The starting design is an antibody Fv, modelled with its VH and VL domains lying against the β-strands of the chaperone NapD from an unclassified gammaproteobacterium. Every structure and binding outcome described here is computed, and none is measured.

The target sequence is: MSEYNVCGVLVMARPECLPRVEQDLEALPGVEVHARGEGGKLVVTVEGPFGRECADTITQLALVDGVVSTSLVYHEIDTESEAYEPQQELAQ

The starting design is: VH: EVQLQQSGPELVKPGASVKISCKASGYRFGIGSINWVKQSHGKNLEWIGLIKPSNGDTRYNQKFKGKATLTVDKSSRTAYMELLSLTSEDSAVYYCARMISSFEIMDVWGAGTTVTVSS VL: DIQMTQTTSSLSASLGDRVTISCRASQDIKKSLHWYQQKPDGTVNLLIFYTDFVLSGVPSRFSGSGSGTDYSLTISNLEQEDIATYFCQQSYSYPWTFGGGTKLEIK

Computed backbone of the complex, before any changes:
Amino acid sequence: MSEYNVCGVLVMARPECLPRVEQDLEALPGVEVHARGEGGKLVVTVEGPFGRECADTITQLALVDGVVSTSLVYHEIDTESEAYEPQQELAQ
Amino acid sequence: EVQLQQSGPELVKPGASVKISCKASGYRFGIGSINWVKQSHGKNLEWIGLIKPSNGDTRYNQKFKGKATLTVDKSSRTAYMELLSLTSEDSAVYYCARMISSFEIMDVWGAGTTVTVSS
Amino acid sequence: DIQMTQTTSSLSASLGDRVTISCRASQDIKKSLHWYQQKPDGTVNLLIFYTDFVLSGVPSRFSGSGSGTDYSLTISNLEQEDIATYFCQQSYSYPWTFGGGTKLEIK
Repeated sequence: MSEYNVCGVLVMARPECLPRVEQDLEALPGVEVHARGEGGKLVVTVEGPFGRECADTITQLALVDGVVSTSLVYHEIDTESEAYEPQQELAQ
Repeated sequence: EVQLQQSGPELVKPGASVKISCKASGYRFGIGSINWVKQSHGKNLEWIGLIKPSNGDTRYNQKFKGKATLTVDKSSRTAYMELLSLTSEDSAVYYCARMISSFEIMDVWGAGTTVTVSS
Repeated sequence: DIQMTQTTSSLSASLGDRVTISCRASQDIKKSLHWYQQKPDGTVNLLIFYTDFVLSGVPSRFSGSGSGTDYSLTISNLEQEDIATYFCQQSYSYPWTFGGGTKLEIK
């Protein structure tokens, strides 16, 4: 079963740091900054094929210099017909 | 570069049906939903409904139940809307739009499909 | 259904002006209010969501504000490319509903 994860994250950053914070966040794999709001708010997505790696990346967002906090707002998983893996089907 | 490519204009007779398409590219089609919006007379926007490509789940504006049917073909990354029992009031431009499920907003729109119902 | 009202259907302004477009909801929508731009060719772009989050790539001259039932879109330093119709939309309660639009023209 092939999975894909998209996590929506609200990032609060110090407003004076925003250009650098946006650049540093965008440098992380699977991370995209979608919008900014008042008071240093950034709307970010973290996406990729593995939920564990997305979770690790979300943890890394909080370590970016200038970030005050992160909040996971949402997590969507899509599964497609996988490349065939006989063991899982045989376990039925 | 998320894109939604809609099928071309339709000229149809009253009482007929029409099915228009919306092909997605540049993102994982099973994430989020495809929404449909009607624009009458170049002005009024009305939300018709949405479909989740991951499982085919739909939600309709009550006004359009019985008029519109939403489907997807996940293998071709295409959403469809069928309009039934057409009247002149169905003449409009119909947009599809991707909804980012994390924020329930329509962030990428197709170019629209013009449907003209004439006798 | 939640009714969204844009009382100004058309607005003329000069290049460089600041314009404000208003949108009112028939009930409190808890800032679940989004703004779209429809260009004359029919192209629709999301500008702002949840009242005041400005989408990446949208010029900084666009901003949004409001709460409760009253919301506004502000365009500072108006440019020729801002000729469009602007729609508000609520996502607080289904069915999602749009305002009637405000057509912006440059004199």

Residues are numbered sequentially along each chain, not by an antibody convention. Binder residues carry the label VH or VL.

In CDR-H1, VH Arg28 rests on target Tyr4 and forms salt bridges with Asp78 and Glu80. VH Ile31 lies against target Val6, Glu76 and Asp78, and the backbone of VH Gly32 hydrogen-bonds to Glu76. Framework residue VH Lys74 also pairs with Asp78. In CDR-H3, VH Ser101 and Ser102 touch target Tyr74, while VH Phe103 meets Val43.

VL Phe49 and Phe53 cover a largely nonpolar target patch including Leu10, Ala35 and Val43. In CDR-L2, VL Val54 and Ser56 make backbone hydrogen bonds with target Arg36 and His34, respectively. Each mutant is built from, and compared with, the best design so far, called the parent.

We begin with VL Ser56Arg, for which the predicted outcome is essentially no change in binding. Arginine keeps the backbone bond to target His34 and reaches Glu26, on a helix, to form a salt bridge. However, the hydrogen bond to the target Val33 backbone disappears, as do the links from VH Arg28 to Glu80 and VH Ser101 to Glu76. Gains and losses may cancel, and the parent stays.

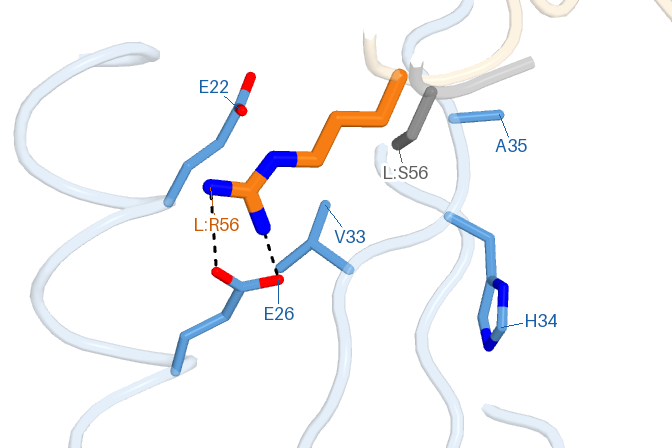
VL Ser56Arg near target Glu26, Val33 and His34, with the old side chain gray, the new one orange and target residues blue. These views use one predicted model apiece and draw its polar contacts as dashes; the discussion ignores those that don't recur across predictions.

Next comes VL Leu55Glu, and its computed consequence for complex formation is a large loss. The leucine only grazes target His34 and Ala35, yet with glutamate the model cannot place the binder reliably. A charge may be poorly tolerated between the two CDR-L2 residues that bond to the target backbone. The swap is dropped.

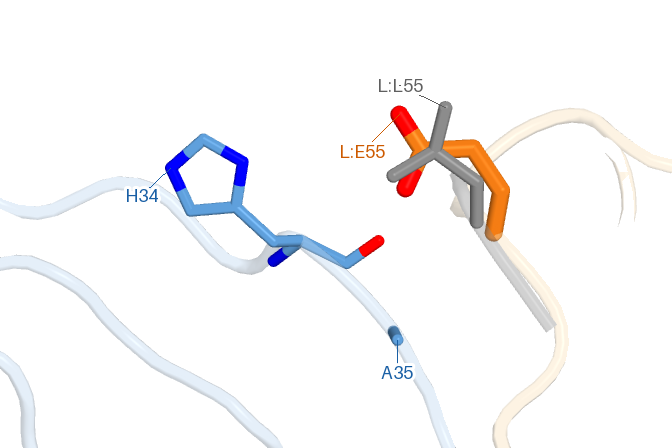
VL Leu55Glu beside target His34 and Ala35.

By the model's reckoning, VH Ile100Trp is a stronger binder than the parent. The isoleucine in CDR-H3 has no consistent contact with the target, whereas tryptophan lies against His34 and Thr45. The broad indole ring probably covers surface that the shorter side chain cannot reach. This mutant becomes the parent.

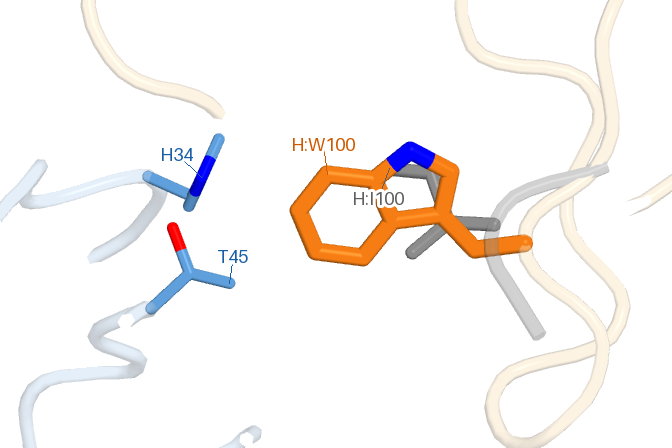
VH Ile100Trp with target His34 and Thr45.

Combining VH Gly30Asp with VL Ser56Gly produces much looser predicted binding, with no dependable binding geometry. VH Gly30 sits at the edge of target Glu76 and Asp78, which could repel an aspartate. Removing the VL Ser56 side chain could also loosen the loop's hold on target Val33 and His34. We cannot divide the blame, and neither swap is kept.

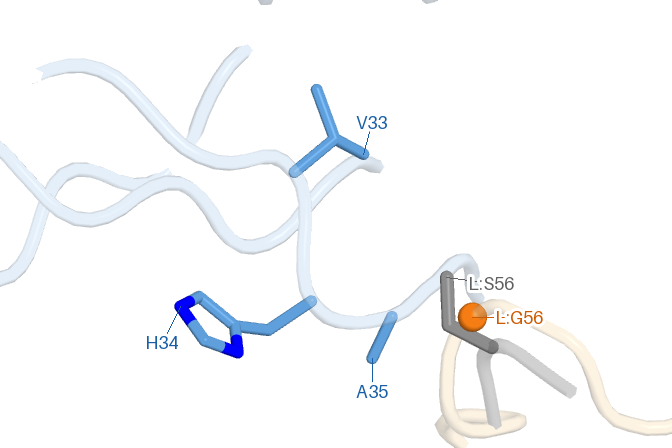
VL Ser56Gly, one of the paired swaps, beside target Val33, His34 and Ala35.

For VH Arg28Met, the expected outcome is a decline in binding. In this parent, arginine touches target Tyr4 and Glu80, pairs with Asp78 and hydrogen-bonds to the Ser2 backbone. Methionine retains only the Tyr4 contact. It offers length but no polar partner for this acidic region, so arginine stays.

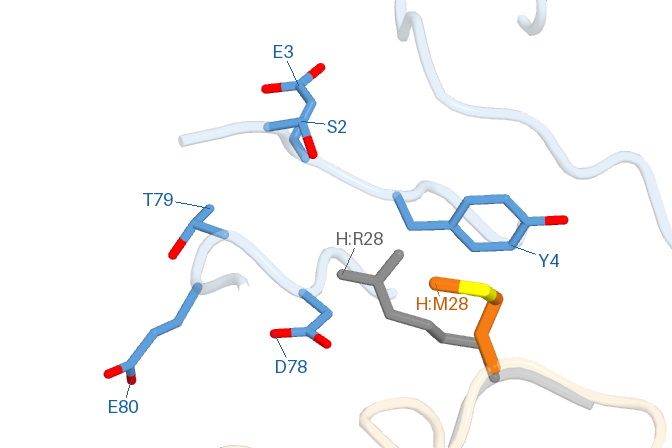
VH Arg28Met among target Ser2, Tyr4, Asp78 and Glu80.

The swap VH Gly32Leu brings a large computed loss in complex formation. Glycine bonds to target Glu76 through its backbone, and the leucine mutant has no reliable modelled position. Such a close approach probably leaves little room for a side chain, or requires a conformation that glycine adopts more easily. Glycine is retained.

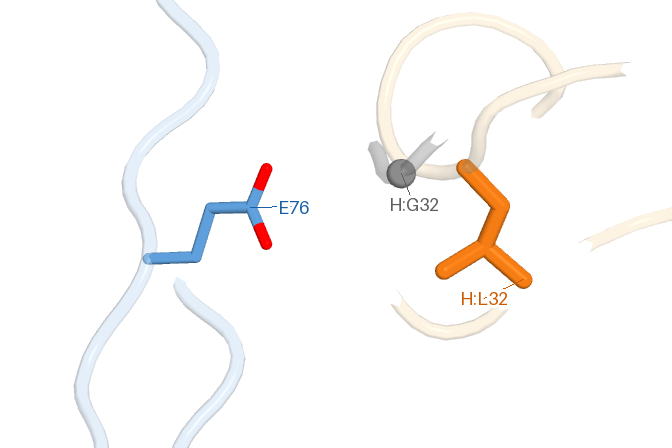
VH Gly32Leu next to target Glu76.

The model rates VH Arg28Ile a weaker binder than the parent. Isoleucine touches target Tyr4 and Tyr84 but gives up arginine's bonds to Asp78 and Ser2. As with methionine, nonpolar contact apparently cannot replace the polar interactions here, and the parent is unchanged.

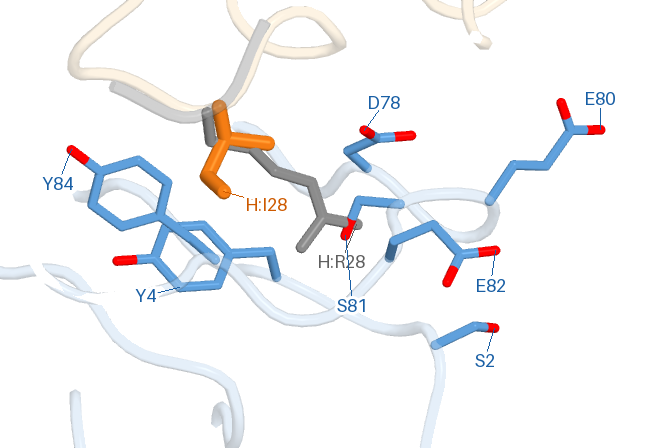
VH Arg28Ile with target Tyr4, Asp78, Glu80 and Tyr84.

Compared with the parent, VL Ser56Pro gives far looser predicted binding. Serine hydrogen-bonds to the backbone of target Val33 and His34, while the proline mutant cannot be docked with confidence. Proline lacks an amide hydrogen and restricts the chain, either of which could disrupt this backbone pairing. It is discarded.

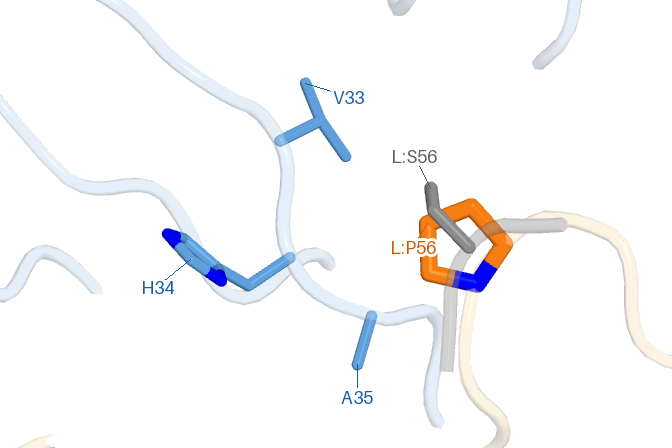
VL Ser56Pro alongside target Val33, His34 and Ala35.

With VH Gly30Thr, predicted binding declines. Threonine adds a hydrogen bond to target Asp78, which glycine only brushes, and VH Trp100 picks up target Val43. But the salt bridge between VH Lys74 and Asp78 is lost. A new bond may be a poor bargain when it displaces an existing one, and the parent keeps its glycine.

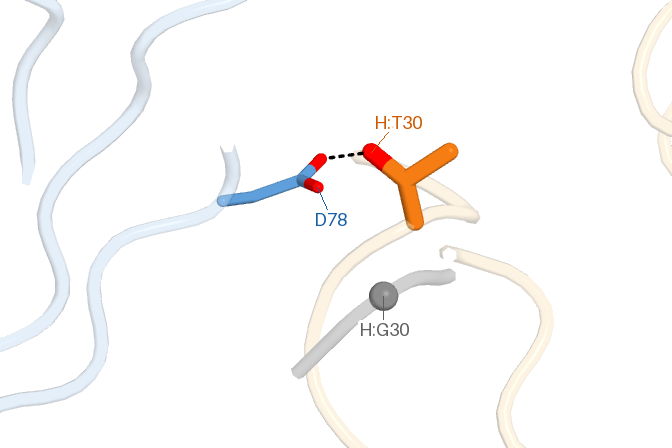
VH Gly30Thr beside target Asp78.

The computed consequence of VL Val54Trp is no appreciable difference in complex formation. The backbone bond to target Arg36 persists, and the ring spreads over Arg36, Gly37 and Glu38. VH Asp107 and VL Leu55 gain contacts with target His34, and VL Ser56 with Arg36, while VL Phe49 loses Val43. The extra contacts bring no clear net benefit, so valine stays.

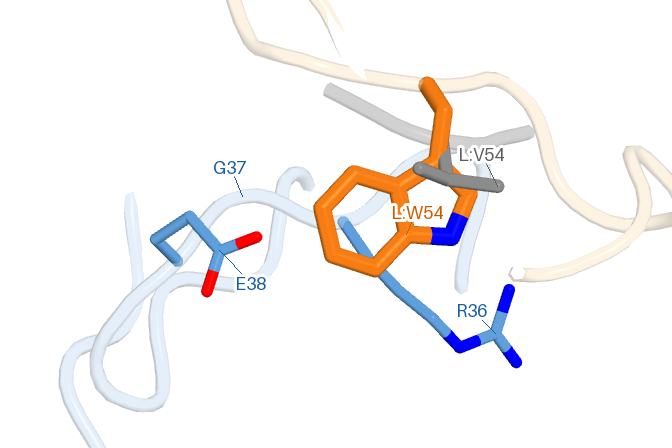
VL Val54Trp with target Arg36, Gly37 and Glu38.

The double mutant VH Arg28His with VL Ser56Arg is, in the model, a stronger binder than the parent. Histidine gives up arginine's salt bridge and its contacts with target Ser2 and Glu80, but stays against Tyr4 and, unlike methionine or isoleucine, hydrogen-bonds to Asp78. VL Arg56 adds the Glu26 salt bridge, this time keeping the backbone contacts at both Val33 and His34. VH Phe103 also gains target Tyr74.

Recall that VL Ser56Arg alone was neutral, but in a parent lacking VH Trp100. Neither swap can therefore claim the gain by itself. Both go into the new parent.

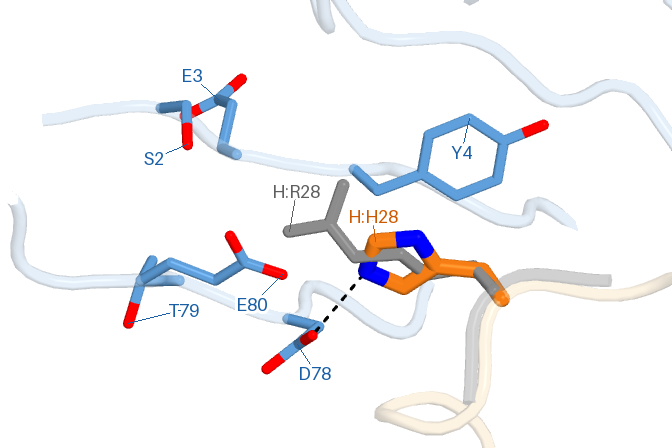
VH Arg28His, one of the paired swaps, near target Tyr4, Asp78 and Glu80.

Against this parent, VL Arg56His produces looser predicted binding. Histidine preserves the contacts with target His34 but loses the Glu26 salt bridge and the Val33 hydrogen bond. This suggests that arginine's reach and charge are useful in this background, and it stays.

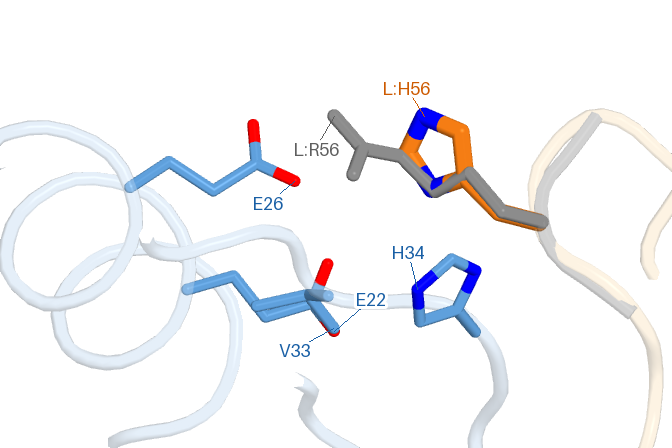
VL Arg56His near target Glu26, Val33 and His34.

Now take VH Ser54Asp together with VL Asp52Pro. The predicted outcome is a steep decline. In CDR-H2, a serine that skims target Asp78 becomes a negative charge close to it. In CDR-L2, proline replaces an aspartate awkwardly near target Glu38 and rests against that residue, but may distort the loop. The whole binder shifts, and either swap could be responsible. Both are dropped.

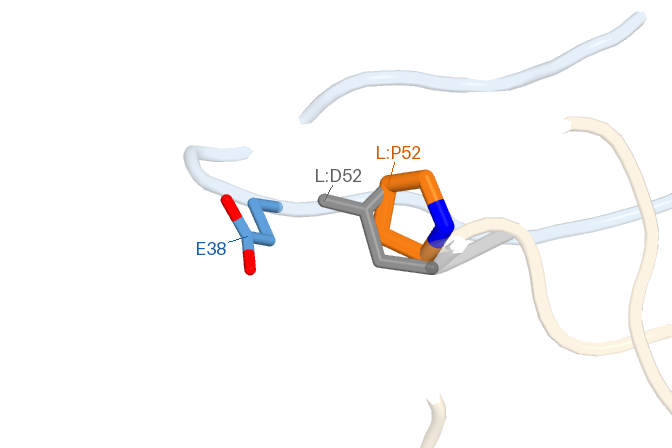
VL Asp52Pro, one of the paired swaps, next to target Glu38.

For VH Ser102Gly, the computed consequence is a gain in complex formation. Serine lies against target Tyr74, and glycine hardly reaches it, so the contacts do not explain the result. Glycine might let CDR-H3 settle more comfortably, though that is conjecture. This mutant becomes the parent.

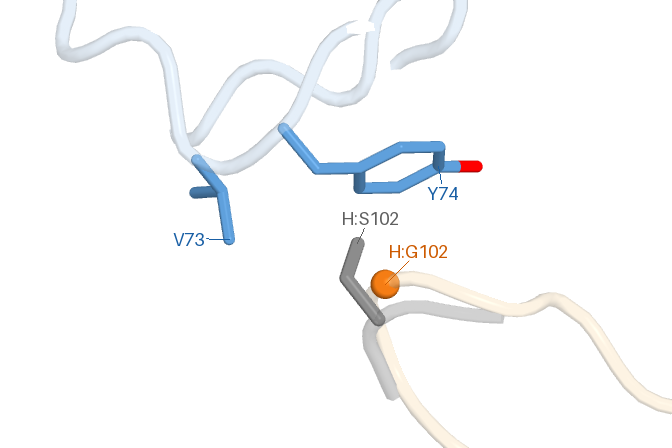
VH Ser102Gly beside target Val73 and Tyr74.

By the model's estimate, VH Ile31Glu is a far weaker binder than the parent. Glutamate still touches target Val6 but loses isoleucine's contacts with Glu76 and Asp78, and brings its charge close to Glu47. Lost packing and repulsion probably both contribute, and the swap is not kept.

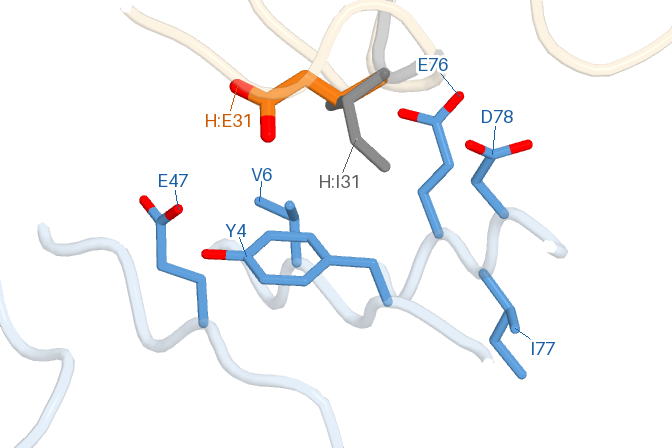
VH Ile31Glu among target Val6, Glu47, Glu76 and Asp78.

The best design overall carries VH Arg28His, Ile100Trp and Ser102Gly, along with VL Ser56Arg. It is predicted to bind far better than the starting design, and its interface is modelled with confidence.

Its sequence is: VH: EVQLQQSGPELVKPGASVKISCKASGYHFGIGSINWVKQSHGKNLEWIGLIKPSNGDTRYNQKFKGKATLTVDKSSRTAYMELLSLTSEDSAVYYCARMWSGFEIMDVWGAGTTVTVSS VL: DIQMTQTTSSLSASLGDRVTISCRASQDIKKSLHWYQQKPDGTVNLLIFYTDFVLRGVPSRFSGSGSGTDYSLTISNLEQEDIATYFCQQSYSYPWTFGGGTKLEIK

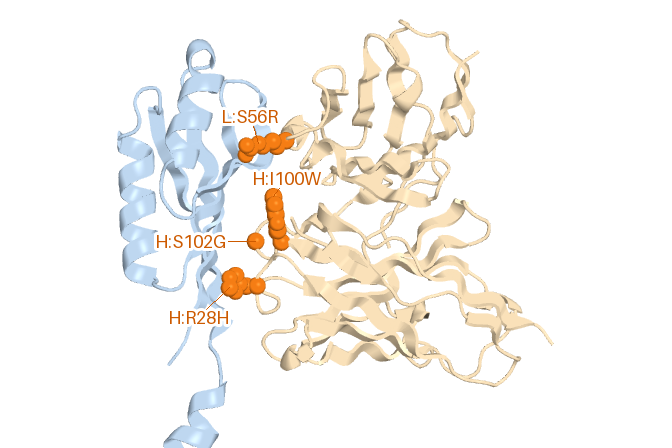
The whole final complex, with the target pale blue, the binder pale orange and side chains that differ from the start as orange spheres.

What, then, does NapD want from a binder? The predictions favor aromatic side chains over its strands: VH Trp100 at target His34 and Val43, with VH Phe103 and VL Phe49 and Phe53 also gathered around Val43. They favor preserving the backbone bonds from VL positions 54 and 56, with arginine at 56 reaching target Glu26.

Along the acidic stretch at target Glu76 and Asp78, they favor nonpolar VH Ile31, hydrogen bonding from VH Ser101 and a positive VH Lys74. VH position 28 does best with histidine or arginine against target Tyr4, although histidine's bond to Asp78 is absent from the final model. Glycine is preferred at VH 30, 32 and 102.

The predictions argue against new negative charges near the target's acidic residues or at VL 55, purely nonpolar side chains at VH 28, bulk at VH 32 and proline at VL 56.